# An antibody Fv against a Paenibacillus phage tail assembly protein

Target sequence: MTEKKTTTPAEAENEGKHVLKFSKPFKFEDQEPITELVFDWDKVNGRKLIALSERLALNDMDSPIKAVNMKFQAAVCAEAAGVPFQLIEELPGGVFGRATAMAQSFLLGLE

Starting Fv: VH: QVQLLQSGAELVRPGASVTLSCKASGYTFTSYSIHWVKQTPVRGLDWIGAFYISKGEQASNQKVKGRAILTADKSSSTAYMELRSLTSEDSAVYYCTRSSFDAGAAVWGTGTTVTVSS VL: DVLMTQTPLSLPVSLGGQASISCRSSQSVADSSGTSYLEWYLQKPGQSPKLLIYKVSNRSSGVPDRFSGSGSGTDFTLKISRVETEDLGVYYCFQSTRLPFTFGGGTKLEIK

The predicted pose of the binder on its target:
Amino acid sequence: MTEKKTTTPAEAENEGKHVLKFSKPFKFEDQEPITELVFDWDKVNGRKLIALSERLALNDMDSPIKAVNMKFQAAVCAEAAGVPFQLIEELPGGVFGRATAMAQSFLLGLE
Amino acid sequence: QVQLLQSGAELVRPGASVTLSCKASGYTFTSYSIHWVKQTPVRGLDWIGAFYISKGEQASNQKVKGRAILTADKSSSTAYMELRSLTSEDSAVYYCTRSSFDAGAAVWGTGTTVTVSS
Amino acid sequence: DVLMTQTPLSLPVSLGGQASISCRSSQSVADSSGTSYLEWYLQKPGQSPKLLIYKVSNRSSGVPDRFSGSGSGTDFTLKISRVETEDLGVYYCFQSTRLPFTFGGGTKLEIK
């Protein structure tokens, strides 16, 4: 009789989270360098998505198709990672591309 | 190093106009908005307006609508505020700030004193 | 317009003591998700304002942990533990949730 595999509590708690590791530390302004972003998508519900869209409109960043708008995706990344929006904008292009791709997957429900 | 370098003090007559400049350096100019803040001893700090450089649009406090014209020159990384039809109530120190989407205004200019004297 | 009312107008404290500054808004400064873009600035004599706190409780880079912000909706507080001479000046709250953006009237922190 084979032993049944069970999910550990830590693994179950991480199902809503994604980690983006950097190959080099990234320094934003005078903040301590960071080596990763941890996206907690559970922080970003429908009400938060609507509020981020409203703040983008206030700040000159409107788009009719939010799921593919890179600025909206960056705002979702910033909210999920608990970092300033401009930190996401200043990421190296490849890192920014990976971050916004993760947000797009979340927004489209692909997880 | 991120810096906002403001133009020097202005002495102007009532009814005239003045243009204040704010030269940015050390960051991607189009990624942030430039806000203008008025300071007087009596009223403290008052938000005048913002210029959203990428879109090329301003938002202004209604109290100064039509008199405050906010612009920017991307090639020189310089924001401008023109104040028209000055009165003695416009005598103040004017700051430009680099404001962020969600993390406040961490960088401020040194301020420009405008004195309106008859 | 969102009116921001700070109390007290003047706050004498002892060095090493605590200070508490209140900021109340005439209407909620929370957006539809409950996020308040509420900030605190310190202006020392002869200097430009300096950002201390953004989004109610987040310390800006380089701000000591003796500064803390709290509150929600219409009622916000800045607390300063172990006040030092470098903390003296005028404190302003500011909201950037709703146009026009508005400052509080200021609170002068001074030594007894």

The starting site centred on the target's helical stretch from R47 to N59, with D60 and F85 in or beside neighbouring loops. Antibody residues carry H: (heavy) or L: (light), numbered sequentially along each chain; unprefixed residues are the target's. Every structure and binding effect described here was computed, not measured.

## 1. H:Y52F, H:F101L

H:Y52 lay against N59 and D60, and H:F101 against R55, L56, N59, A75 and F85. The mutant ranked higher than the start and became the current lead. H:F52 traded N59 for L58, while H:L101 kept everything but N59. Removing the hydroxyl may have suited nonpolar L58, though neither substitution was isolated.

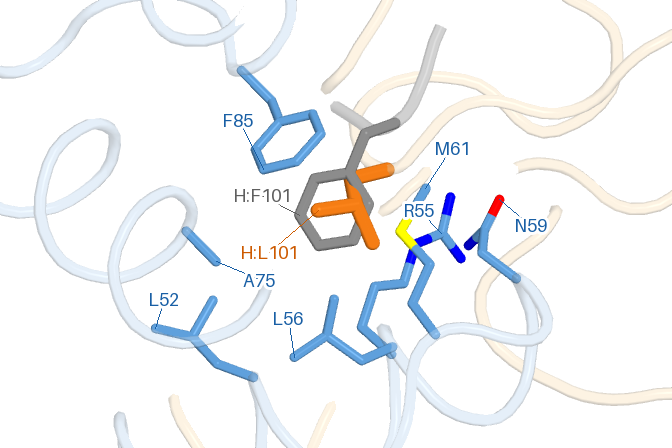
H:F101L near R55, L56 and F85, with the old side chain gray, the new orange and target residues blue. Only one of the repeated predictions is pictured each time, with dashes for its possible hydrogen bonds; the discussion ignores those that don't recur across predictions.

## 2. H:I53V, L:S33K, L:S61L

H:I53 hydrogen-bonded to D60 through its backbone, L:S33 to K48, and L:S61 to E29 and D30. The predicted effect was negative. Valine kept its bond, but the other new residues lost theirs, as did L:T35 with K48. Lysine beside K48 may also have introduced repulsion.

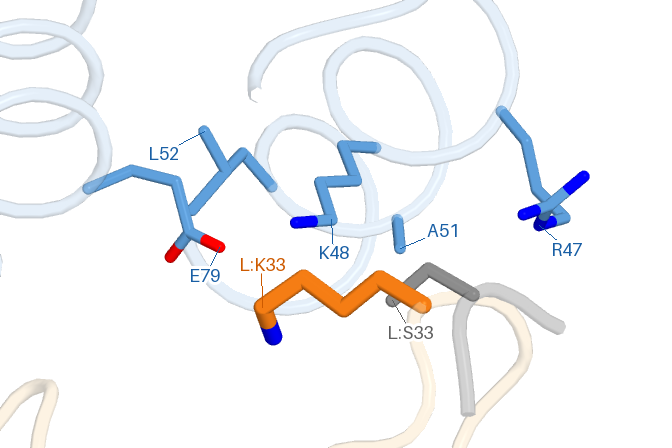
L:S33K among R47, K48, A51, L52 and E79.

## 3. H:S54N, L:Y37D

The H:S54 backbone bonded to D60, and L:Y37 rested against R55. This pair ranked far lower, and its complex could not be modelled reliably. Aspartate offered R55 an opposite charge, but perhaps could not replace the ring's broad surface.

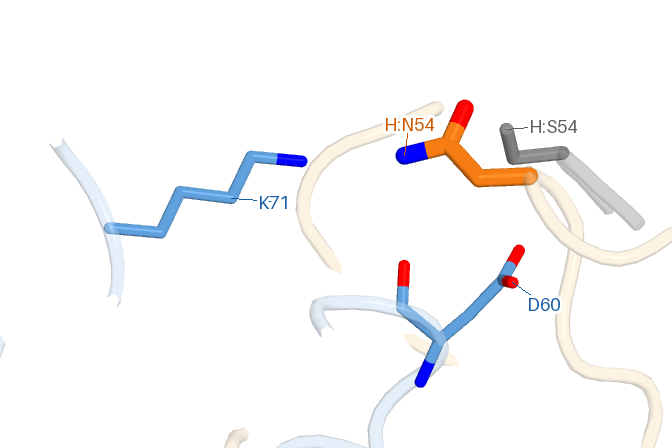
H:S54N near D60 and K71, overlaid on the earlier pose.

## 4. H:S33A, H:L101F, L:N58W

H:S33 grazed L58 and N59, H:L101 sat among R55, L56, A75 and F85, and L:N58 had no lasting partner. The calculation favored this mutant, making it the current lead. The restored phenylalanine reached L52, tryptophan covered V83 and P84, and alanine remained peripheral. Added nonpolar burial plausibly outweighed the loss of L:S61's bonds to E29 and D30.

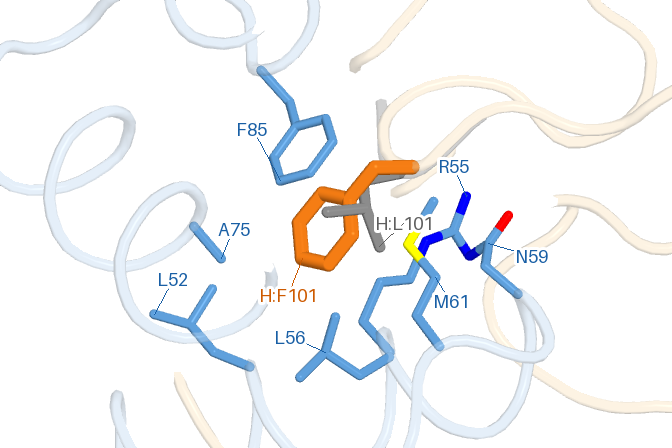
H:L101F among L52, R55, L56, A75 and F85.

## 5. H:D102M, L:Y37K, L:L99Y

H:D102 bonded to the F85 backbone, L:Y37 met R55, and L:L99 touched L58. The mutant was strongly disfavored by the calculation and gave no dependable binding geometry. Methionine could not reproduce aspartate's hydrogen bond, and lysine may have repelled R55, but the cause remained uncertain.

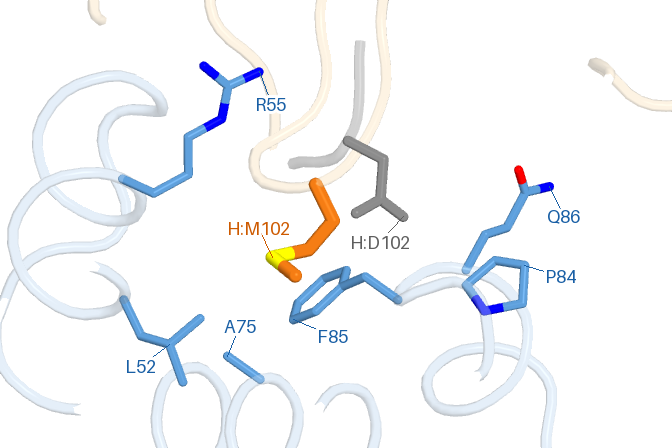
H:D102M near R55, P84 and F85, superimposed on the earlier pose.

## 6. H:I53K, H:A103P

H:I53 held D60 through a backbone bond, while H:A103 brushed R55. These substitutions were predicted to strengthen binding and joined the current lead. Lysine added a salt bridge to D60, H:A33 and H:F101 settled against N59, and H:F101 gained a backbone bond there. Proline still only brushed R55, but may have stiffened CDR-H3 alongside the new charge pairing.

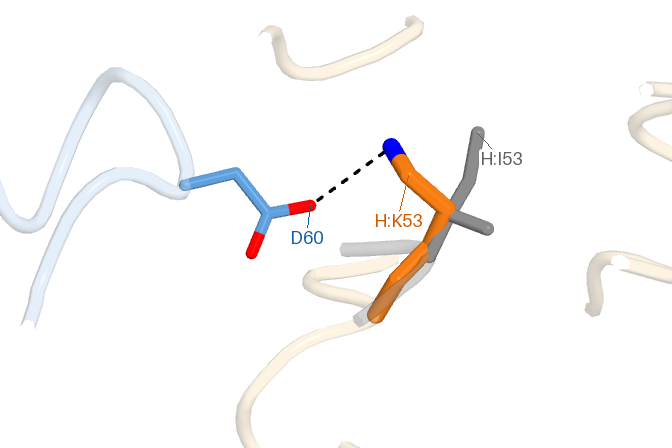
H:I53K beside D60.

## 7. H:T30Q, H:Y32L

H:T30 skimmed D60; H:Y32 lay against M61 and E89 and hydrogen-bonded to the latter. The mutant ranked lower. Neither replacement kept a stable contact, suggesting that tyrosine's reach and hydroxyl mattered.

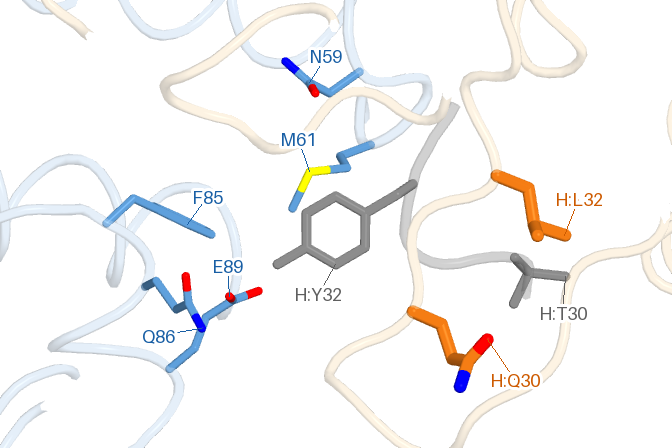
H:Y32L and H:T30Q with N59, M61 and E89.

## 8. H:F101Y, L:S33N, L:T35M

H:F101 occupied the pocket around L52, L56, A75 and F85, while L:S33 and L:T35 bonded to K48. Binding was predicted to weaken greatly. Tyrosine exchanged L52 for M61, and both light-chain bonds to K48 vanished. A hydroxyl in a nonpolar pocket, the lost bonds, or both could have been responsible.

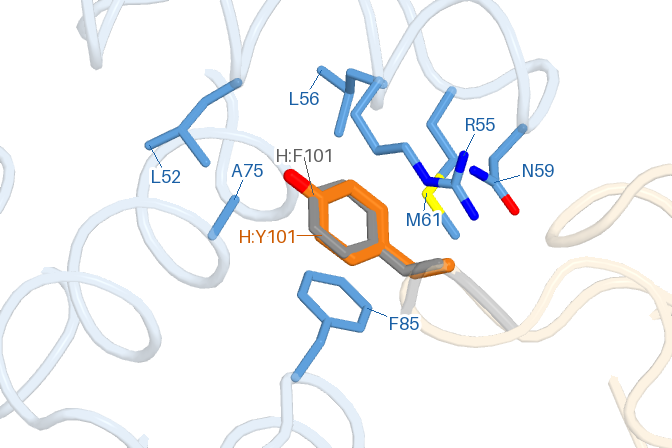
H:F101Y among L52, L56, M61, A75 and F85.

## 9. H:F52K, L:S96Q

H:F52 touched L58 and D60, and L:S96 bonded to R55 through both backbone and side chain. The predicted effect was strongly negative. Lysine lost L58 without forming a salt bridge to D60, and glutamine lost the side-chain bond. CDR-H3 backbone bonds to R55 and N59 also disappeared, suggesting wider disruption.

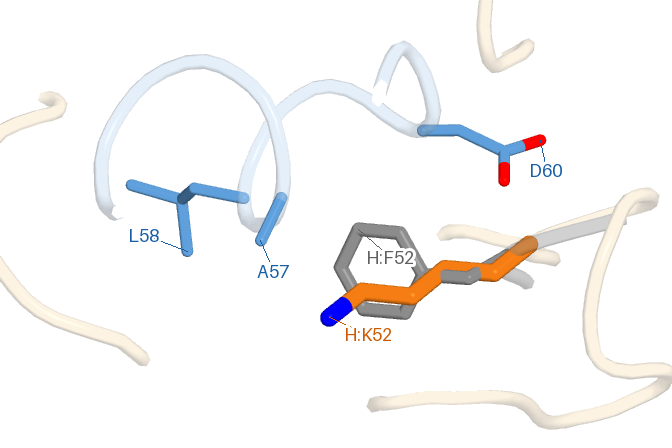
H:F52K near A57, L58 and D60.

## 10. H:F101W, L:S33E, L:Y37A

H:F101 filled its pocket with backbone bonds to R55 and N59, L:S33 bonded to K48, and L:Y37 flanked R55. This mutant was predicted to bind much more weakly, although glutamate formed a salt bridge with K48. Tryptophan, possibly too bulky, lost L56, N59 and its backbone bonds, while alanine no longer reached R55.

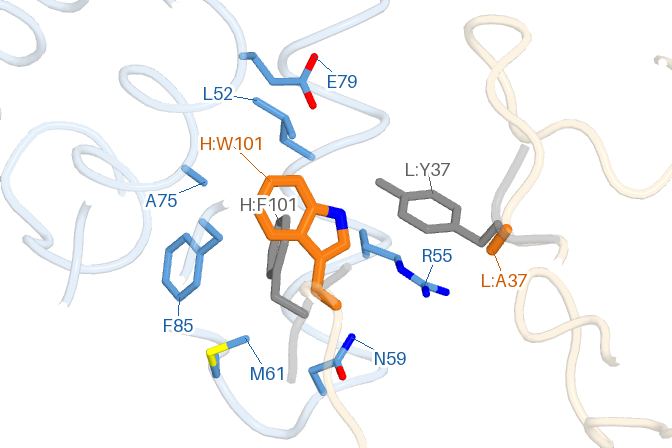
H:F101W and L:Y37A around L52, R55, A75 and F85.

## 11. H:S100Q, L:Y54R

H:S100 lightly touched N59, F85 and Q86, and the framework residue L:Y54 grazed P84. The calculation disfavored the pair. Arginine stayed marginal and glutamine bonded to Q86, but H:A33 and H:F101 lost contacts with N59. A larger side chain at H:100 may have displaced its neighbours.

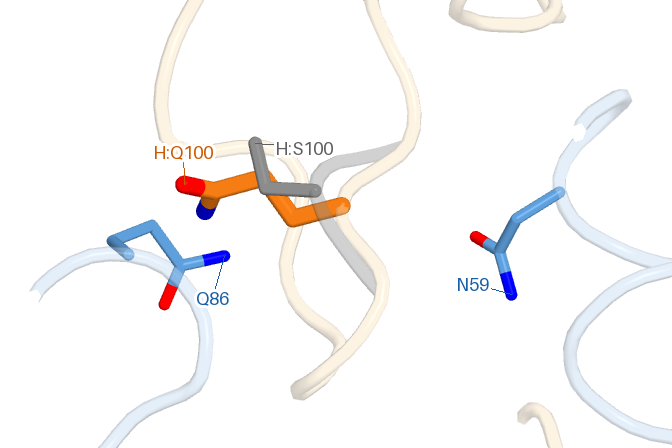
H:S100Q with N59 and Q86.

## 12. H:S100N, H:F101N

H:S100 bordered the site, next to the extensively engaged H:F101. The double asparagine ranked far lower. H:N100 made only glancing contacts; H:N101 bonded to R55 and N59 and touched F85, but lost L52, L56 and A75. Polar bonds apparently could not compensate for an underfilled hydrophobic pocket.

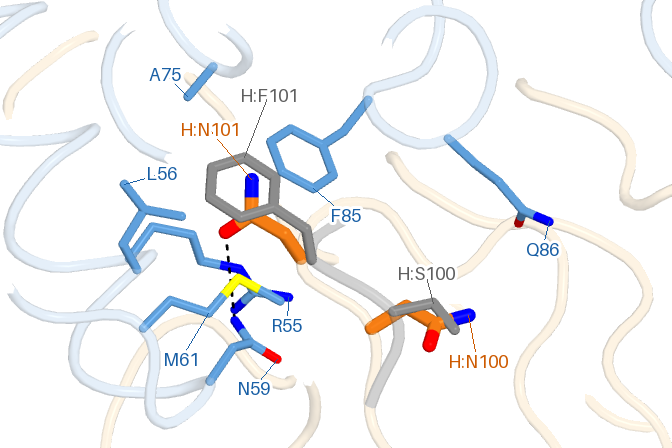
H:F101N and H:S100N near R55, L56, N59 and F85.

## 13. H:Y32H, H:K53T, H:S100H

H:Y32 engaged M61 and E89, H:K53 paired with D60, and H:S100 skirted N59, F85 and Q86. The substitutions were predicted to weaken binding. H:H100 touched Q86 and bonded to E89, but H:H32 lost both partners and threonine gave up the salt bridge. Further losses at N59 and D60 probably added to the cost.

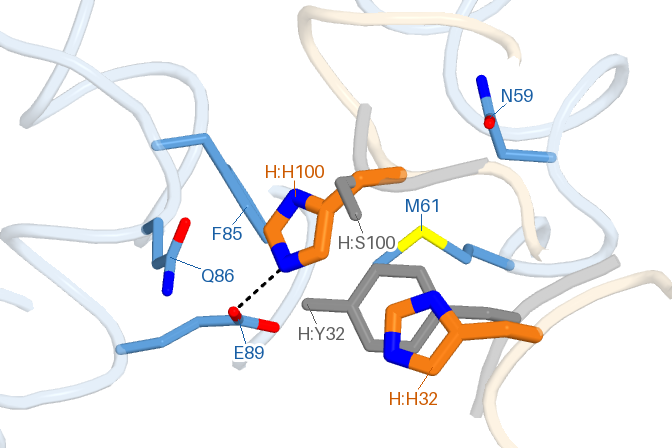
H:Y32H and H:S100H near N59, M61, Q86 and E89.

## 14. L:Y54P, L:T97V

L:Y54 had only marginal contact with P84, as did L:T97 with R55 and L58. The mutant ranked much lower. Proline lost its contact and valine's were unchanged, too little to explain the drop. Lost CDR-H3 backbone bonds to R55 and N59 hinted at an indirect effect, perhaps framework distortion by proline.

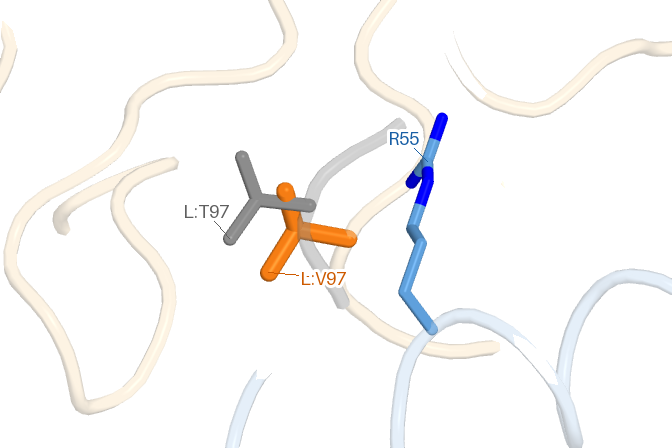
L:T97V beside R55.

## 15. H:S31K, H:K53R

The H:S31 backbone bonded to K71, and H:K53 formed its salt bridge with D60. The predicted effect was severely negative, with no trustworthy docked structure. Lysine near K71 may have been repelled, or arginine may have fitted poorly; the two could not be separated.

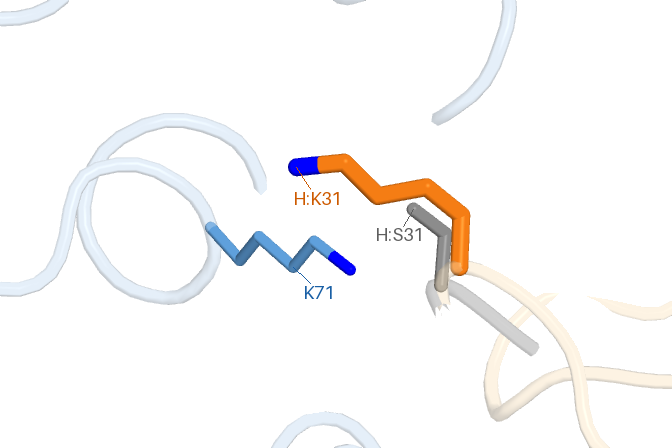
H:S31K beside K71, placed on the earlier pose.

## The final design and the target's preferences

Mutant 6 was the overall best, ranking far higher than the start with a confidently modelled interface. It carried H:S33A, H:Y52F, H:I53K, H:A103P and L:N58W, with H:F101 restored.

Final Fv: VH: QVQLLQSGAELVRPGASVTLSCKASGYTFTSYAIHWVKQTPVRGLDWIGAFFKSKGEQASNQKVKGRAILTADKSSSTAYMELRSLTSEDSAVYYCTRSSFDPGAAVWGTGTTVTVSS VL: DVLMTQTPLSLPVSLGGQASISCRSSQSVADSSGTSYLEWYLQKPGQSPKLLIYKVSWRSSGVPDRFSGSGSGTDFTLKISRVETEDLGVYYCFQSTRLPFTFGGGTKLEIK

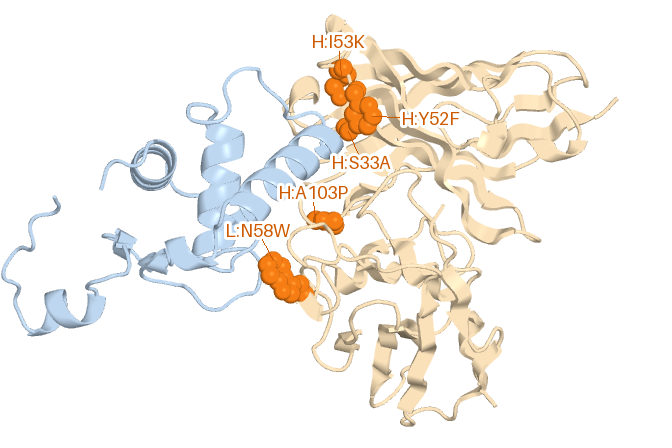
The final complex, target pale blue and binder pale orange, with side chains differing from the start as orange spheres.

The predictions favored phenylalanine at H:101 in the L52, L56, A75 and F85 pocket, with leucine tolerated. They also favored nonpolar cover from H:F52 on L58 and L:W58 on V83 and P84. The preferred polar arrangement placed H:K53 at D60, H:Y32 at E89, H:D102 at the F85 backbone, L:S33 and L:T35 at K48, and L:Y37 and L:S96 around R55.

Because substitutions came in groups, these preferences remained inferences. Disfavored mutants included those with polar or oversized residues at H:101, anything larger than serine at H:100, any replacement of L:Y37, or lysine beside K48, R55 or K71. New polar contacts did not pay off in the calculation when the backbone bonds to R55 or N59 were lost.